The target is a Fido domain-containing protein from an Armatimonadota bacterium: MIHYLTVQDVLWINQEVTKRVNDFKFAQLEEATYAQYAYGKSKDVLNQAAQFLATFMKLKPFTSGNRATAFIAALTFLKMNGFELALPPEKAQQWVEDILEKRRTPIEAIKEIAIPHPPAHLKPIVRTIVHELIEQYEDTVNALVES

The starting design is a 94-residue minibinder: MSERSKRAIKDYVLAQLLKALNGEDVDTFEELYEKALKYVKRNLAKEGDDGIDEEDLEEEVEIYVVEELEWLIENGSMDPVKLREFRRILREGQ

Predicted structure:
């Protein structure tokens, strides 16, 4: 069973990474959020995370914090779905920039860091995962918000 | 009213409640509702979605203020003072 972020979760993440409430375009936010979904034989958590990250960064539904929101949301989606992240905090900014500058495809970048990991808990808690990731990648989040 | 419109209303209501959580000065349920309705109307107009019946819109906004406020109380990060304020406001709207 694949766990998905809601529009509500994405709104929350944007507020958490920017520490304020930003205006957004609902149609773009809905489309960016739904980029997570795949059906039938197309279900693949890593490909779905890559599609979400790429689409969100293209659409930029918020007035601020789109890069930081996309980064935290994509990583949250991976952790919700049985992956841990081999991404040192000091390398995270470059990892994101490589994707944005098209030096790596999103799927290549995600495959490099995503490690299958049976969850210690049976039920993912989006808010807890988001806060842990923001704390872990604080410098990267701040840099992405400012850029 | 379409399901897409209902989802948009819900999300705009949540955004207004997050503003209240982050320091907007709101004392009563009626005040919160009025701010949410105004914000929703403005954003629906920007998207060209202004064919919604006024009474239906007012009813949906009131429903979502209650529902999203409940969601924030259960799931949002807030300090104890704000949590107490939001619980009081929720009771006023029920």
């Amino acid at each position: 069973m694949i766990h998905y972020l809601t529009v509500q979760d994405v709104l929350w993440i944007n507020q958490e990474v920017t520490k304020r409430v930003n205006d957004f375009k609902f149609a773009q936010l809905e489309e960016a959020t739904y980029a997570q979904y795949a059906y039938g034989k197309s279900k693949d958590v890593l490909n779905q995370a890559a599609q979400f990250l790429a689409t969100f960064m293209k659409l930029k539904p918020f007035t601020s914090g789109n890069r930081a929101t996309a980064f935290i949301a994509a990583l949250t989606f991976l952790k919700m779905n049985g992956f841990e992240l081999a991404l040192p905090p000091e390398k995270a900014q470059q990892w994101v920039e490589d994707i944005l500058e098209k030096r790596r495809t999103p799927i290549e970048a995600i495959k490099e860091i995503a490690i299958p990991h049976p969850p210690a808990h049976l039920k993912p808690i989006v808010r807890t995962i988001v806060h842990e990731l923001i704390e872990q990648y604080e410098d990267t989040v701040n840099a992405l918000v400012e850029s | 009213m379409s399901e897409r419109s209902k989802r948009a209303i819900k999300d705009y209501v949540l955004a207004q409640l997050l503003k209240a959580l982050n320091g907007e000065d709101v004392d009563t349920f009626e005040e919160l509702y009025e701010k949410a309705l105004k914000y929703v109307k403005r954003n629906l107009a920007k998207e060209g979605d202004d064919g919604i019946d006024e009474e239906d819109l007012e009813e949906e906004v009131e429903i979502y203020v209650v529902e999203e406020l409940e969601w924030l109380i259960e799931n949002g990060s807030m300090d104890p003072v704000k949590l107490r304020e939001f619980r009081r406001i929720l009771r006023e709207g029920q």

The binder lays its first and third helices against the target's V7, Q8, L11 and W12, and against a neighbouring stretch that includes V21, D23, F24, F26 and E30. All structures and binding outcomes here are predictions from computed models, not measurements. Each mutant is built on the best design so far, called the reference, and compared with it.

## Positions 12, 15 and 47

The binder's Y12 rests on target F24 and F26, its A15 grazes target V21 and F24, and its E47 hydrogen-bonds to the target's F26 backbone. Does Y12F+A15N+E47R bind worse than the reference?

Yes, it is predicted to bind far worse. No reliable pose emerges. A polar asparagine beside hydrophobic groups may be costly, as may the charge reversal at 47, but the replacements cannot be judged separately.

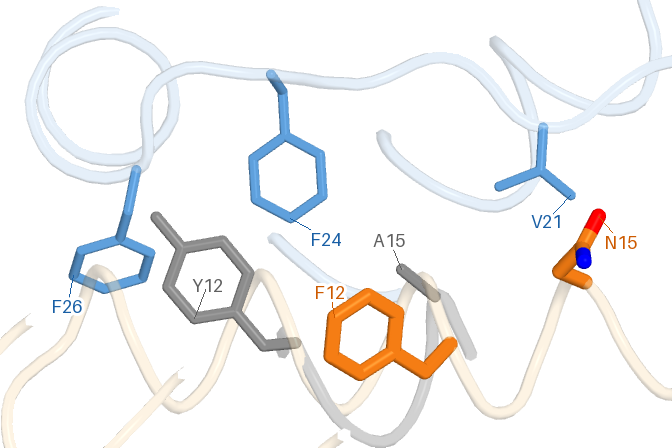
Y12F and A15N laid onto the earlier pose near target V21, F24 and F26, with old side chains gray, new ones orange and target residues blue. Only one of the repeated predictions is pictured each time, with dashes for its possible hydrogen bonds; a bond that most other predictions lack is treated as absent in the text.

## Positions 8, 12 and 22

Binder A8 and Y12 both contact target F26, Y12 also meets target F24, and binder N22 skims target Q15, R20 and V21. Does A8S+Y12Q+N22D improve binding?

No, modelled binding is much worse, and the complex has no dependable arrangement. Serine and glutamine plausibly make poor cover for the target's phenylalanines.

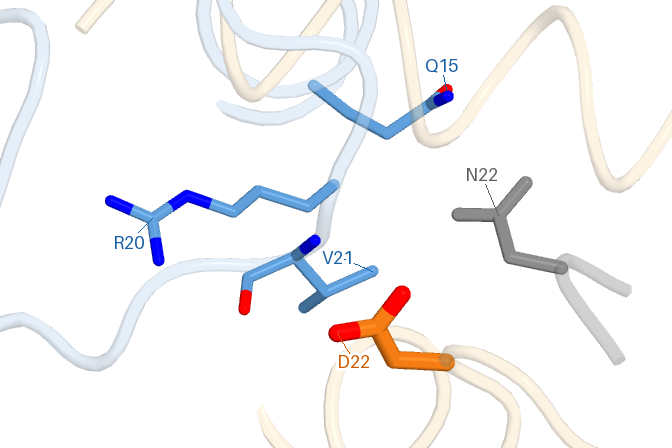
N22D overlaid on the earlier pose, with target Q15, R20 and V21.

## Positions 4, 18 and 72

Binder R4 forms a salt bridge with target E30. Binder L18 leans on target W12, which binder L72 only brushes. Would you call R4K+L18V+L72M favourable?

The prediction is strongly unfavourable, again without a convincing pose. Valine is shorter than leucine and less suited to a helix, while lysine offers fewer hydrogen bonds than arginine. Either could matter.

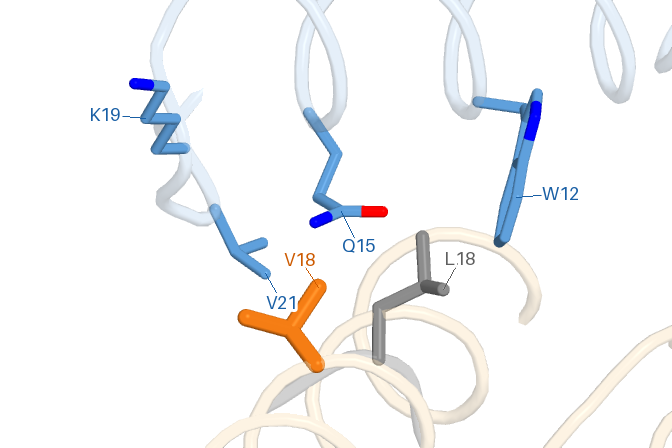
L18V superimposed on the earlier pose, with target W12, Q15, K19 and V21.

## Positions 18 and 68

Binder L18 contacts target W12, and binder E68 hydrogen-bonds to target Q8. Is L18I+E68L a weaker binder than the reference?

Yes, a far weaker one is expected, and its placement is uncertain. Leucine cannot make the side-chain hydrogen bond at 68. Isoleucine, like valine, branches next to the backbone, which may fit position 18 badly.

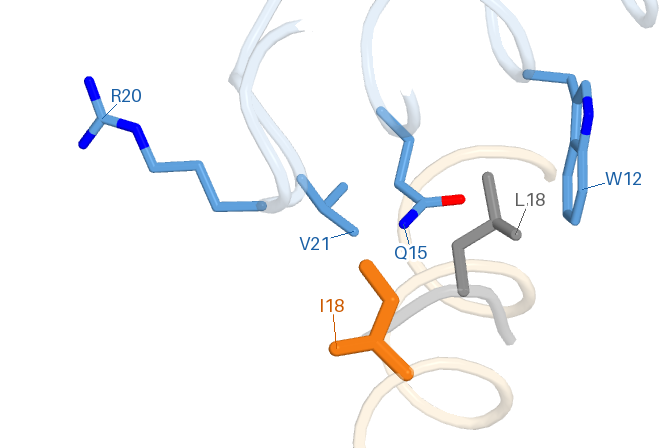
L18I laid onto the earlier pose, with target W12, Q15, R20 and V21.

## Positions 11, 18 and 77

Binder D11 sits against target V7, L11 and F26, while binder L18 and S77 touch target W12. Does D11Y+L18M+S77D strengthen binding?

Yes, the predicted gain is large, and this mutant becomes the reference. The pose shifts: binder Y11 adds target Q8 and F24 to the old contacts, binder M18 reaches target L11, Q15 and V21, and binder D77 has no lasting partner. Binder E24 engages target R20 and V21, although binder Y39 and E68 lose their hydrogen bonds. Exchanging a charge for an aromatic ring on a hydrophobic patch is a likely benefit, but it is not tested alone.

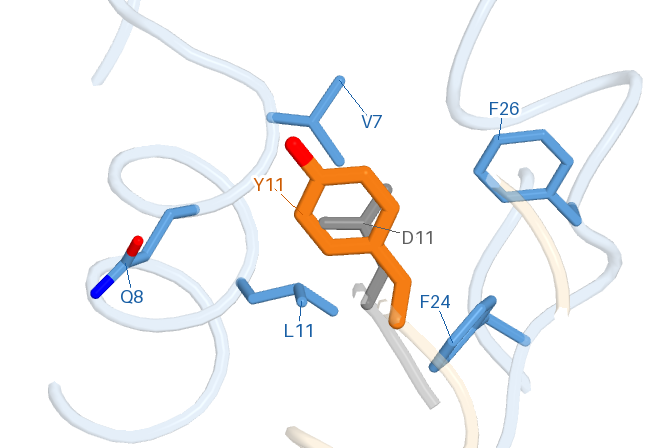
D11Y with target V7, Q8, L11, F24 and F26.

## Positions 7, 11 and 18

Binder R7 lies on target F26 and pairs with target E30. Binder Y11 covers the hydrophobic patch, and binder M18 spans target L11, Q15 and V21. Is R7K+Y11L+M18F a change for the better?

No, it is predicted to be unfavourable. Binder K7 loses the salt bridge, and binder F18 touches target L11 and W12 but gives up Q15 and V21. Leucine at 11 keeps the tyrosine's partners, so the cost may lie at 7 or 18.

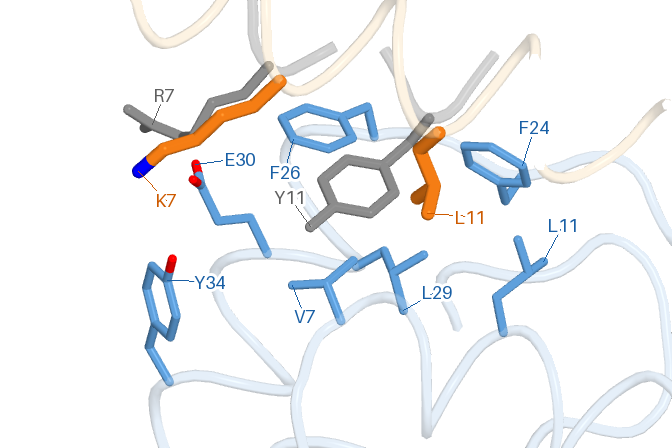
Y11L and R7K with target V7, L11, F24, F26, E30 and Y34.

## Positions 4, 8 and 24

Binder R4 pairs with target E30, and binder A8 touches target F26. In a binder loop, E24 contacts target R20 and V21 and hydrogen-bonds to the latter's backbone. Does R4K+A8D+E24P weaken binding?

Yes, severely, according to the prediction, which finds no trustworthy pose. Aspartate puts a negative charge beside a phenylalanine, and proline cannot supply the hydrogen bond, so there are several possible causes.

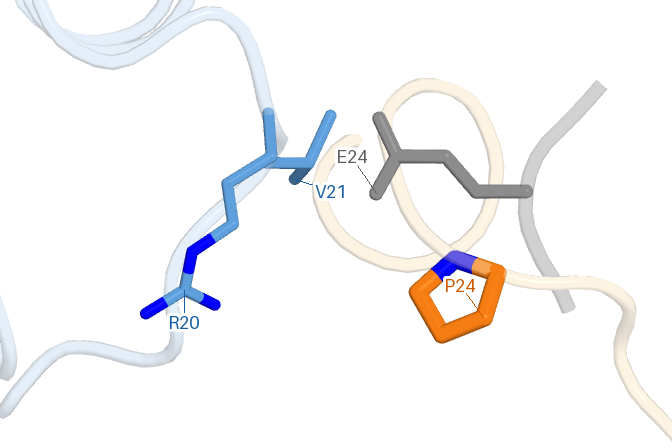
E24P overlaid on the earlier pose, with target R20 and V21.

## Positions 7, 11 and 24

Binder R7 holds target F26 and E30, binder Y11 spans the patch from target V7 to F26, and binder E24 meets target R20 and V21. Does R7V+Y11Q+E24F help?

No, computed binding is far worse. In a shifted pose, binder V7 keeps target F26 but has no salt bridge, binder Q11 loses target Q8 and F24, and the binder's new F24 finds no stable contact. Lost charge pairing and poorer hydrophobic cover probably outweigh the hydrogen bonds gained elsewhere.

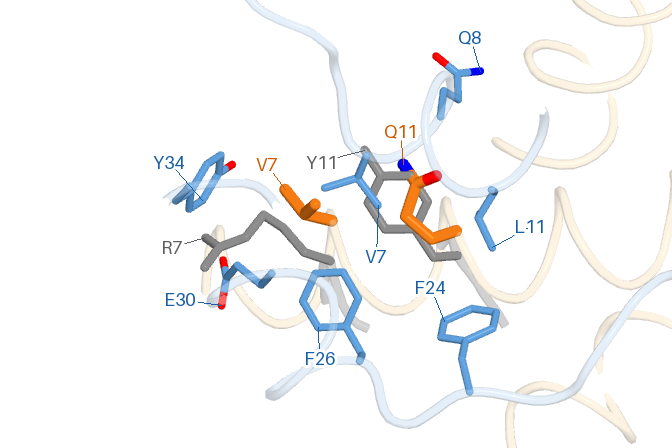
Y11Q and R7V with target V7, Q8, L11, F24, F26 and E30.

## Positions 12 and 22

Binder Y12 lies against target F24 and F26, and binder N22 now hydrogen-bonds to target Q15. Would you expect Y12I+N22E to be favourable?

The model rates it unfavourable. The binder shifts, its I12 scarcely reaches target F24, and its E22 rests on target R20 without the bond to Q15. Binder M18 also slips off target Q15 and V21. A flat ring may suit position 12 better than a branched chain.

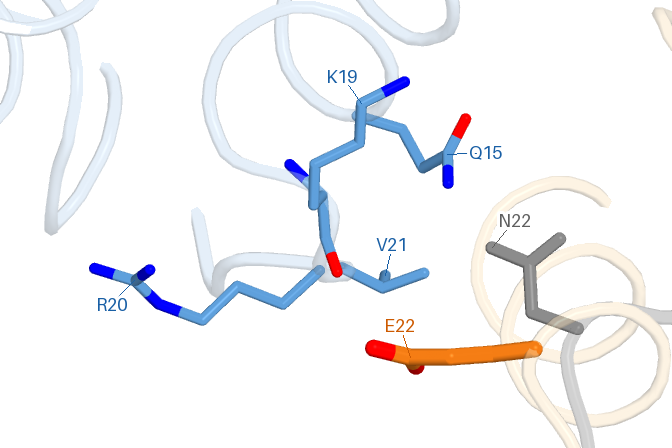
N22E with target Q15, K19, R20 and V21.

## Positions 4, 12 and 24

Binder R4 bridges to target E30, binder Y12 contacts target F24 and F26, and binder E24 touches target R20 and V21. Does R4Y+Y12F+E24S bind less well than the reference?

No, predicted binding is about the same, and the reference stays. Binder Y4 moves onto target F26, binder F12 keeps both aromatic partners, and binder S24 loses contact. Hydrogen bonds from binder Y39 and E47 return, perhaps offsetting the losses. The hydroxyl at 12 looks dispensable here, which points toward the other replacements in the first mutant.

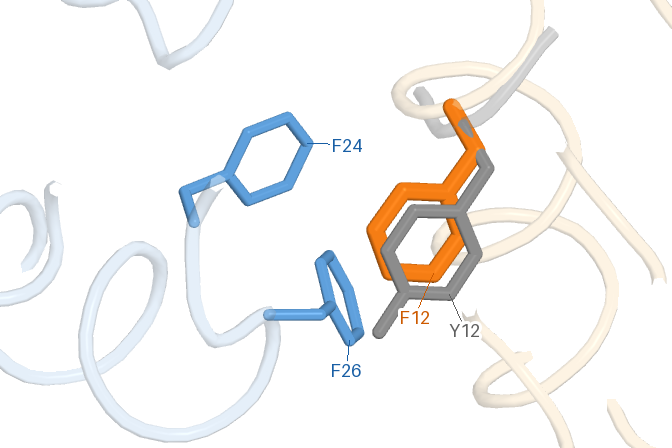
Y12F with target F24 and F26.

## Positions 7 and 11

Binder R7 pairs with target E30, and both it and binder Y11 press on target F26. Does R7E+Y11H improve binding?

No, it is predicted to bind far worse. The binder adopts a different pose, with its E7 on target L122 and its H11 just brushing target E132. Repulsion from target E30 and a smaller, more polar ring could both disfavour the original site.

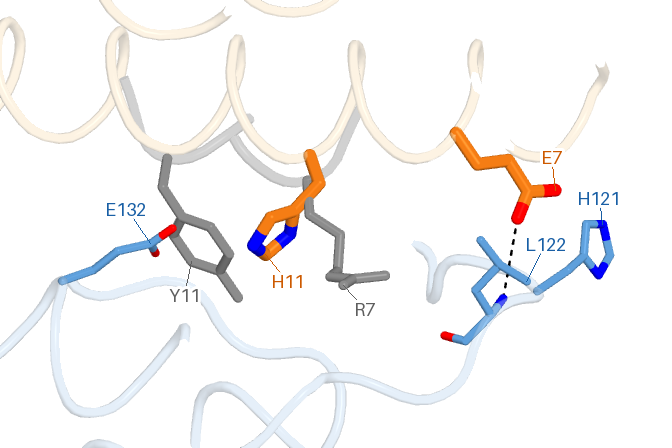
Y11H and R7E, with the old binder laid onto the new pose, near target H121, L122 and E132.

## Positions 8 and 35

Binder A8 touches target F26, and binder K35 forms a salt bridge with target D23. Is A8R+K35Q favourable?

Yes, the prediction favours it, and it becomes the reference. Binder R8 stays on target F26, while binder Q35 makes no persistent contact. As the pose shifts, binder R4 joins in on target F26, binder K10 reaches target Q8, and binder Y11 trades target Q8 for E30. Arginine's long chain and flat tip may cover the ring better than alanine, though either replacement could drive the shift.

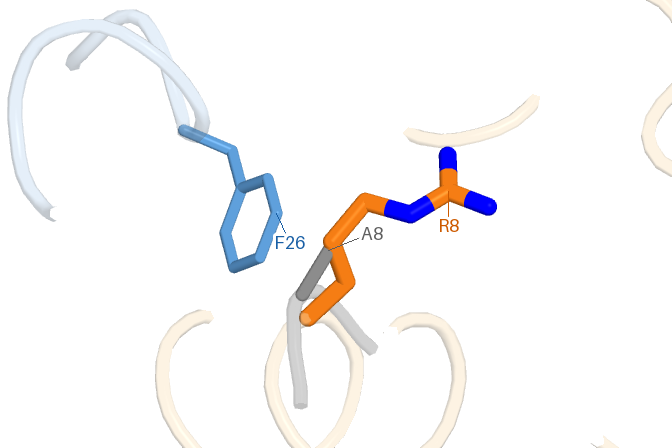
A8R with target F26.

## Positions 14 and 68

Binder L14 nestles against target Q8 and L11, and in this reference binder E68 again hydrogen-bonds to target Q8. Does L14I+E68Q bind worse?

Yes, much worse in the model. Both new residues keep the old partners, so their own contacts do not explain the drop. Nearby, binder K10, Y11 and M18 lose target Q8, L11 and V21 respectively, hinting that the first helix sits less snugly.

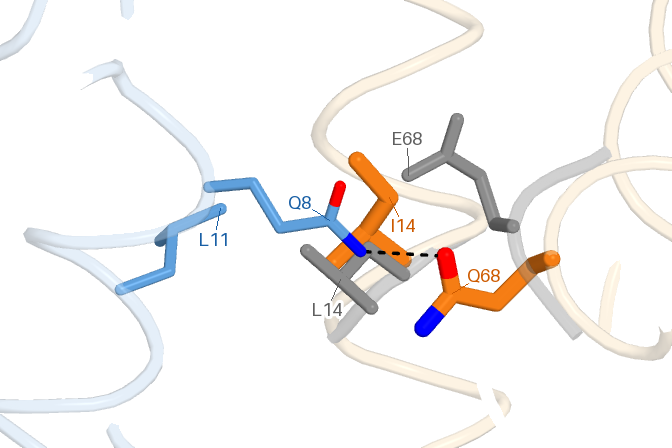
L14I and E68Q with target Q8 and L11.

## Positions 14, 19 and 82

Binder L14 contacts target Q8 and L11, binder K19 rests on target V21, and binder K82 has no regular target partner. Does L14F+K19I+K82A tighten binding?

No, binding is expected to weaken. The replaced positions keep their contacts, but binder K10 leaves target Q8, binder W71 leaves target W12, and binder Y39 loses its bond to target D23. The bulkier ring at 14 may unsettle its neighbours.

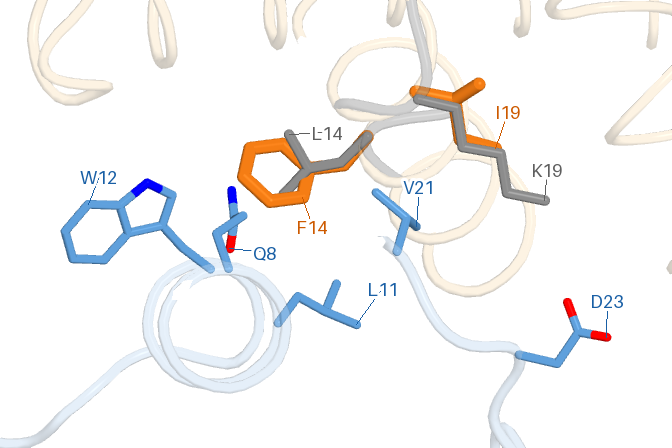
L14F and K19I with target Q8, L11, W12, V21 and D23.

## Positions 4 and 19

Binder R4 lies on target F26, and binder K19 on target V21. Could R4I+K19L be a favourable change?

It is predicted to be strongly unfavourable. Both contacts survive, while binder M18 loses target V21 and binder Y39 loses target D23. These changes hardly explain so large a drop, though removing positive charges near target E30 and D23 may contribute.

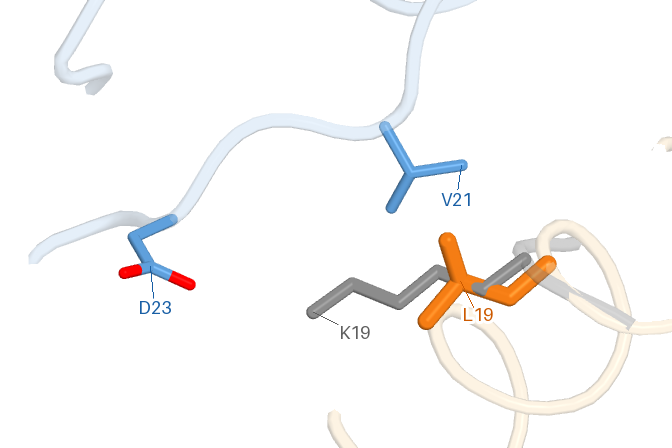
K19L with target V21 and D23.

## Positions 22, 69 and 76

Binder N22 now only grazes target Q15, R20 and V21. Binder L69 has no consistent target contact, and binder G76 skims target W12 and R127. Is N22R+L69M+G76T a poorer binder than the reference?

No, it is predicted to bind better, and it takes over as the reference. Binder R22 lies along target Q15, K19 and R20, hydrogen-bonding to Q15 and the K19 backbone. Binder T76 settles on target W12, binder D77 reaches target R127, and binder M69 stays out of contact. Both arginine and threonine plausibly help by reaching surface their predecessors missed.

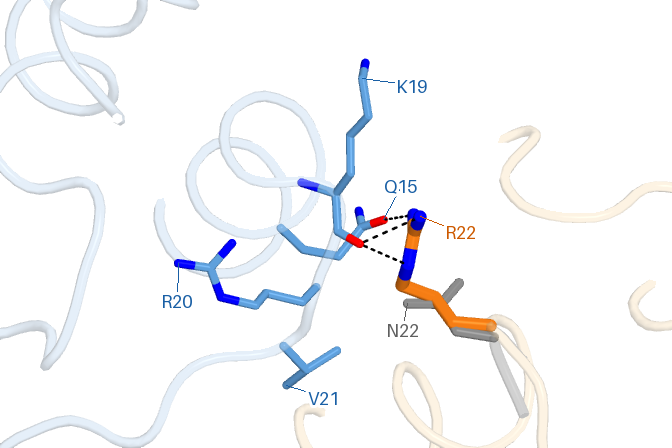
N22R with target Q15, K19, R20 and V21.

## What the target wants

The best design overall carries A8R+D11Y+L18M+N22R+K35Q+L69M+G76T+S77D. It has a confidently modelled interface and is predicted to bind far better than the start.

Its sequence is: MSERSKRRIKYYVLAQLMKALRGEDVDTFEELYEQALKYVKRNLAKEGDDGIDEEDLEEEVEIYVVEEMEWLIENTDMDPVKLREFRRILREGQ

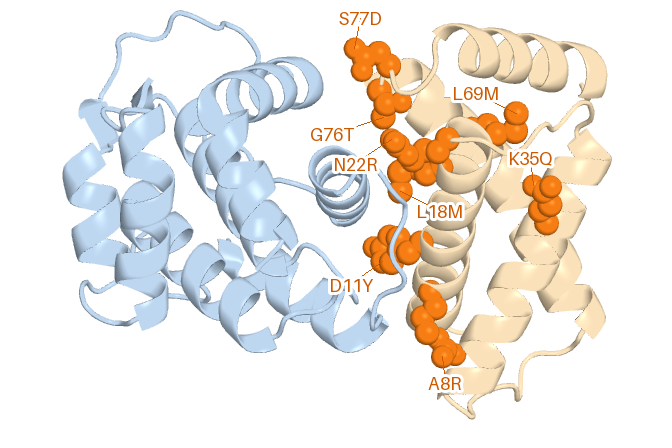
The final complex, with the target pale blue, the binder pale orange and side chains that differ from the start as orange spheres.

The predictions favour a first helix that covers the target's V7, L11, F24 and F26, with tyrosine at binder position 11 and an aromatic ring at 12. Binder arginines at 4, 7 and 8 surround target F26, and R7 also pairs with target E30, while position 4 appears to tolerate tyrosine. Further along the binder, the favoured residues are leucine at 14, flexible methionine at 18, lysine at 19 and a long hydrogen-bond donor, arginine, at 22.

Binder W71, T76 and M78 gather around target W12. Polar contacts complete the rim: binder E68 with target Q8, binder Y39 and K46 with target D23, and binder D77 with target H131.

Because every mutant combines replacements, warnings about single positions are inferences. The predictions disfavour binders that give up R7, put short polar or acidic residues at 8, or place glutamine or histidine at 11. They also disfavour losing the ring at 12, branching next to the backbone at 14 or 18, phenylalanine at either of those positions, and a purely hydrophobic side chain at 19.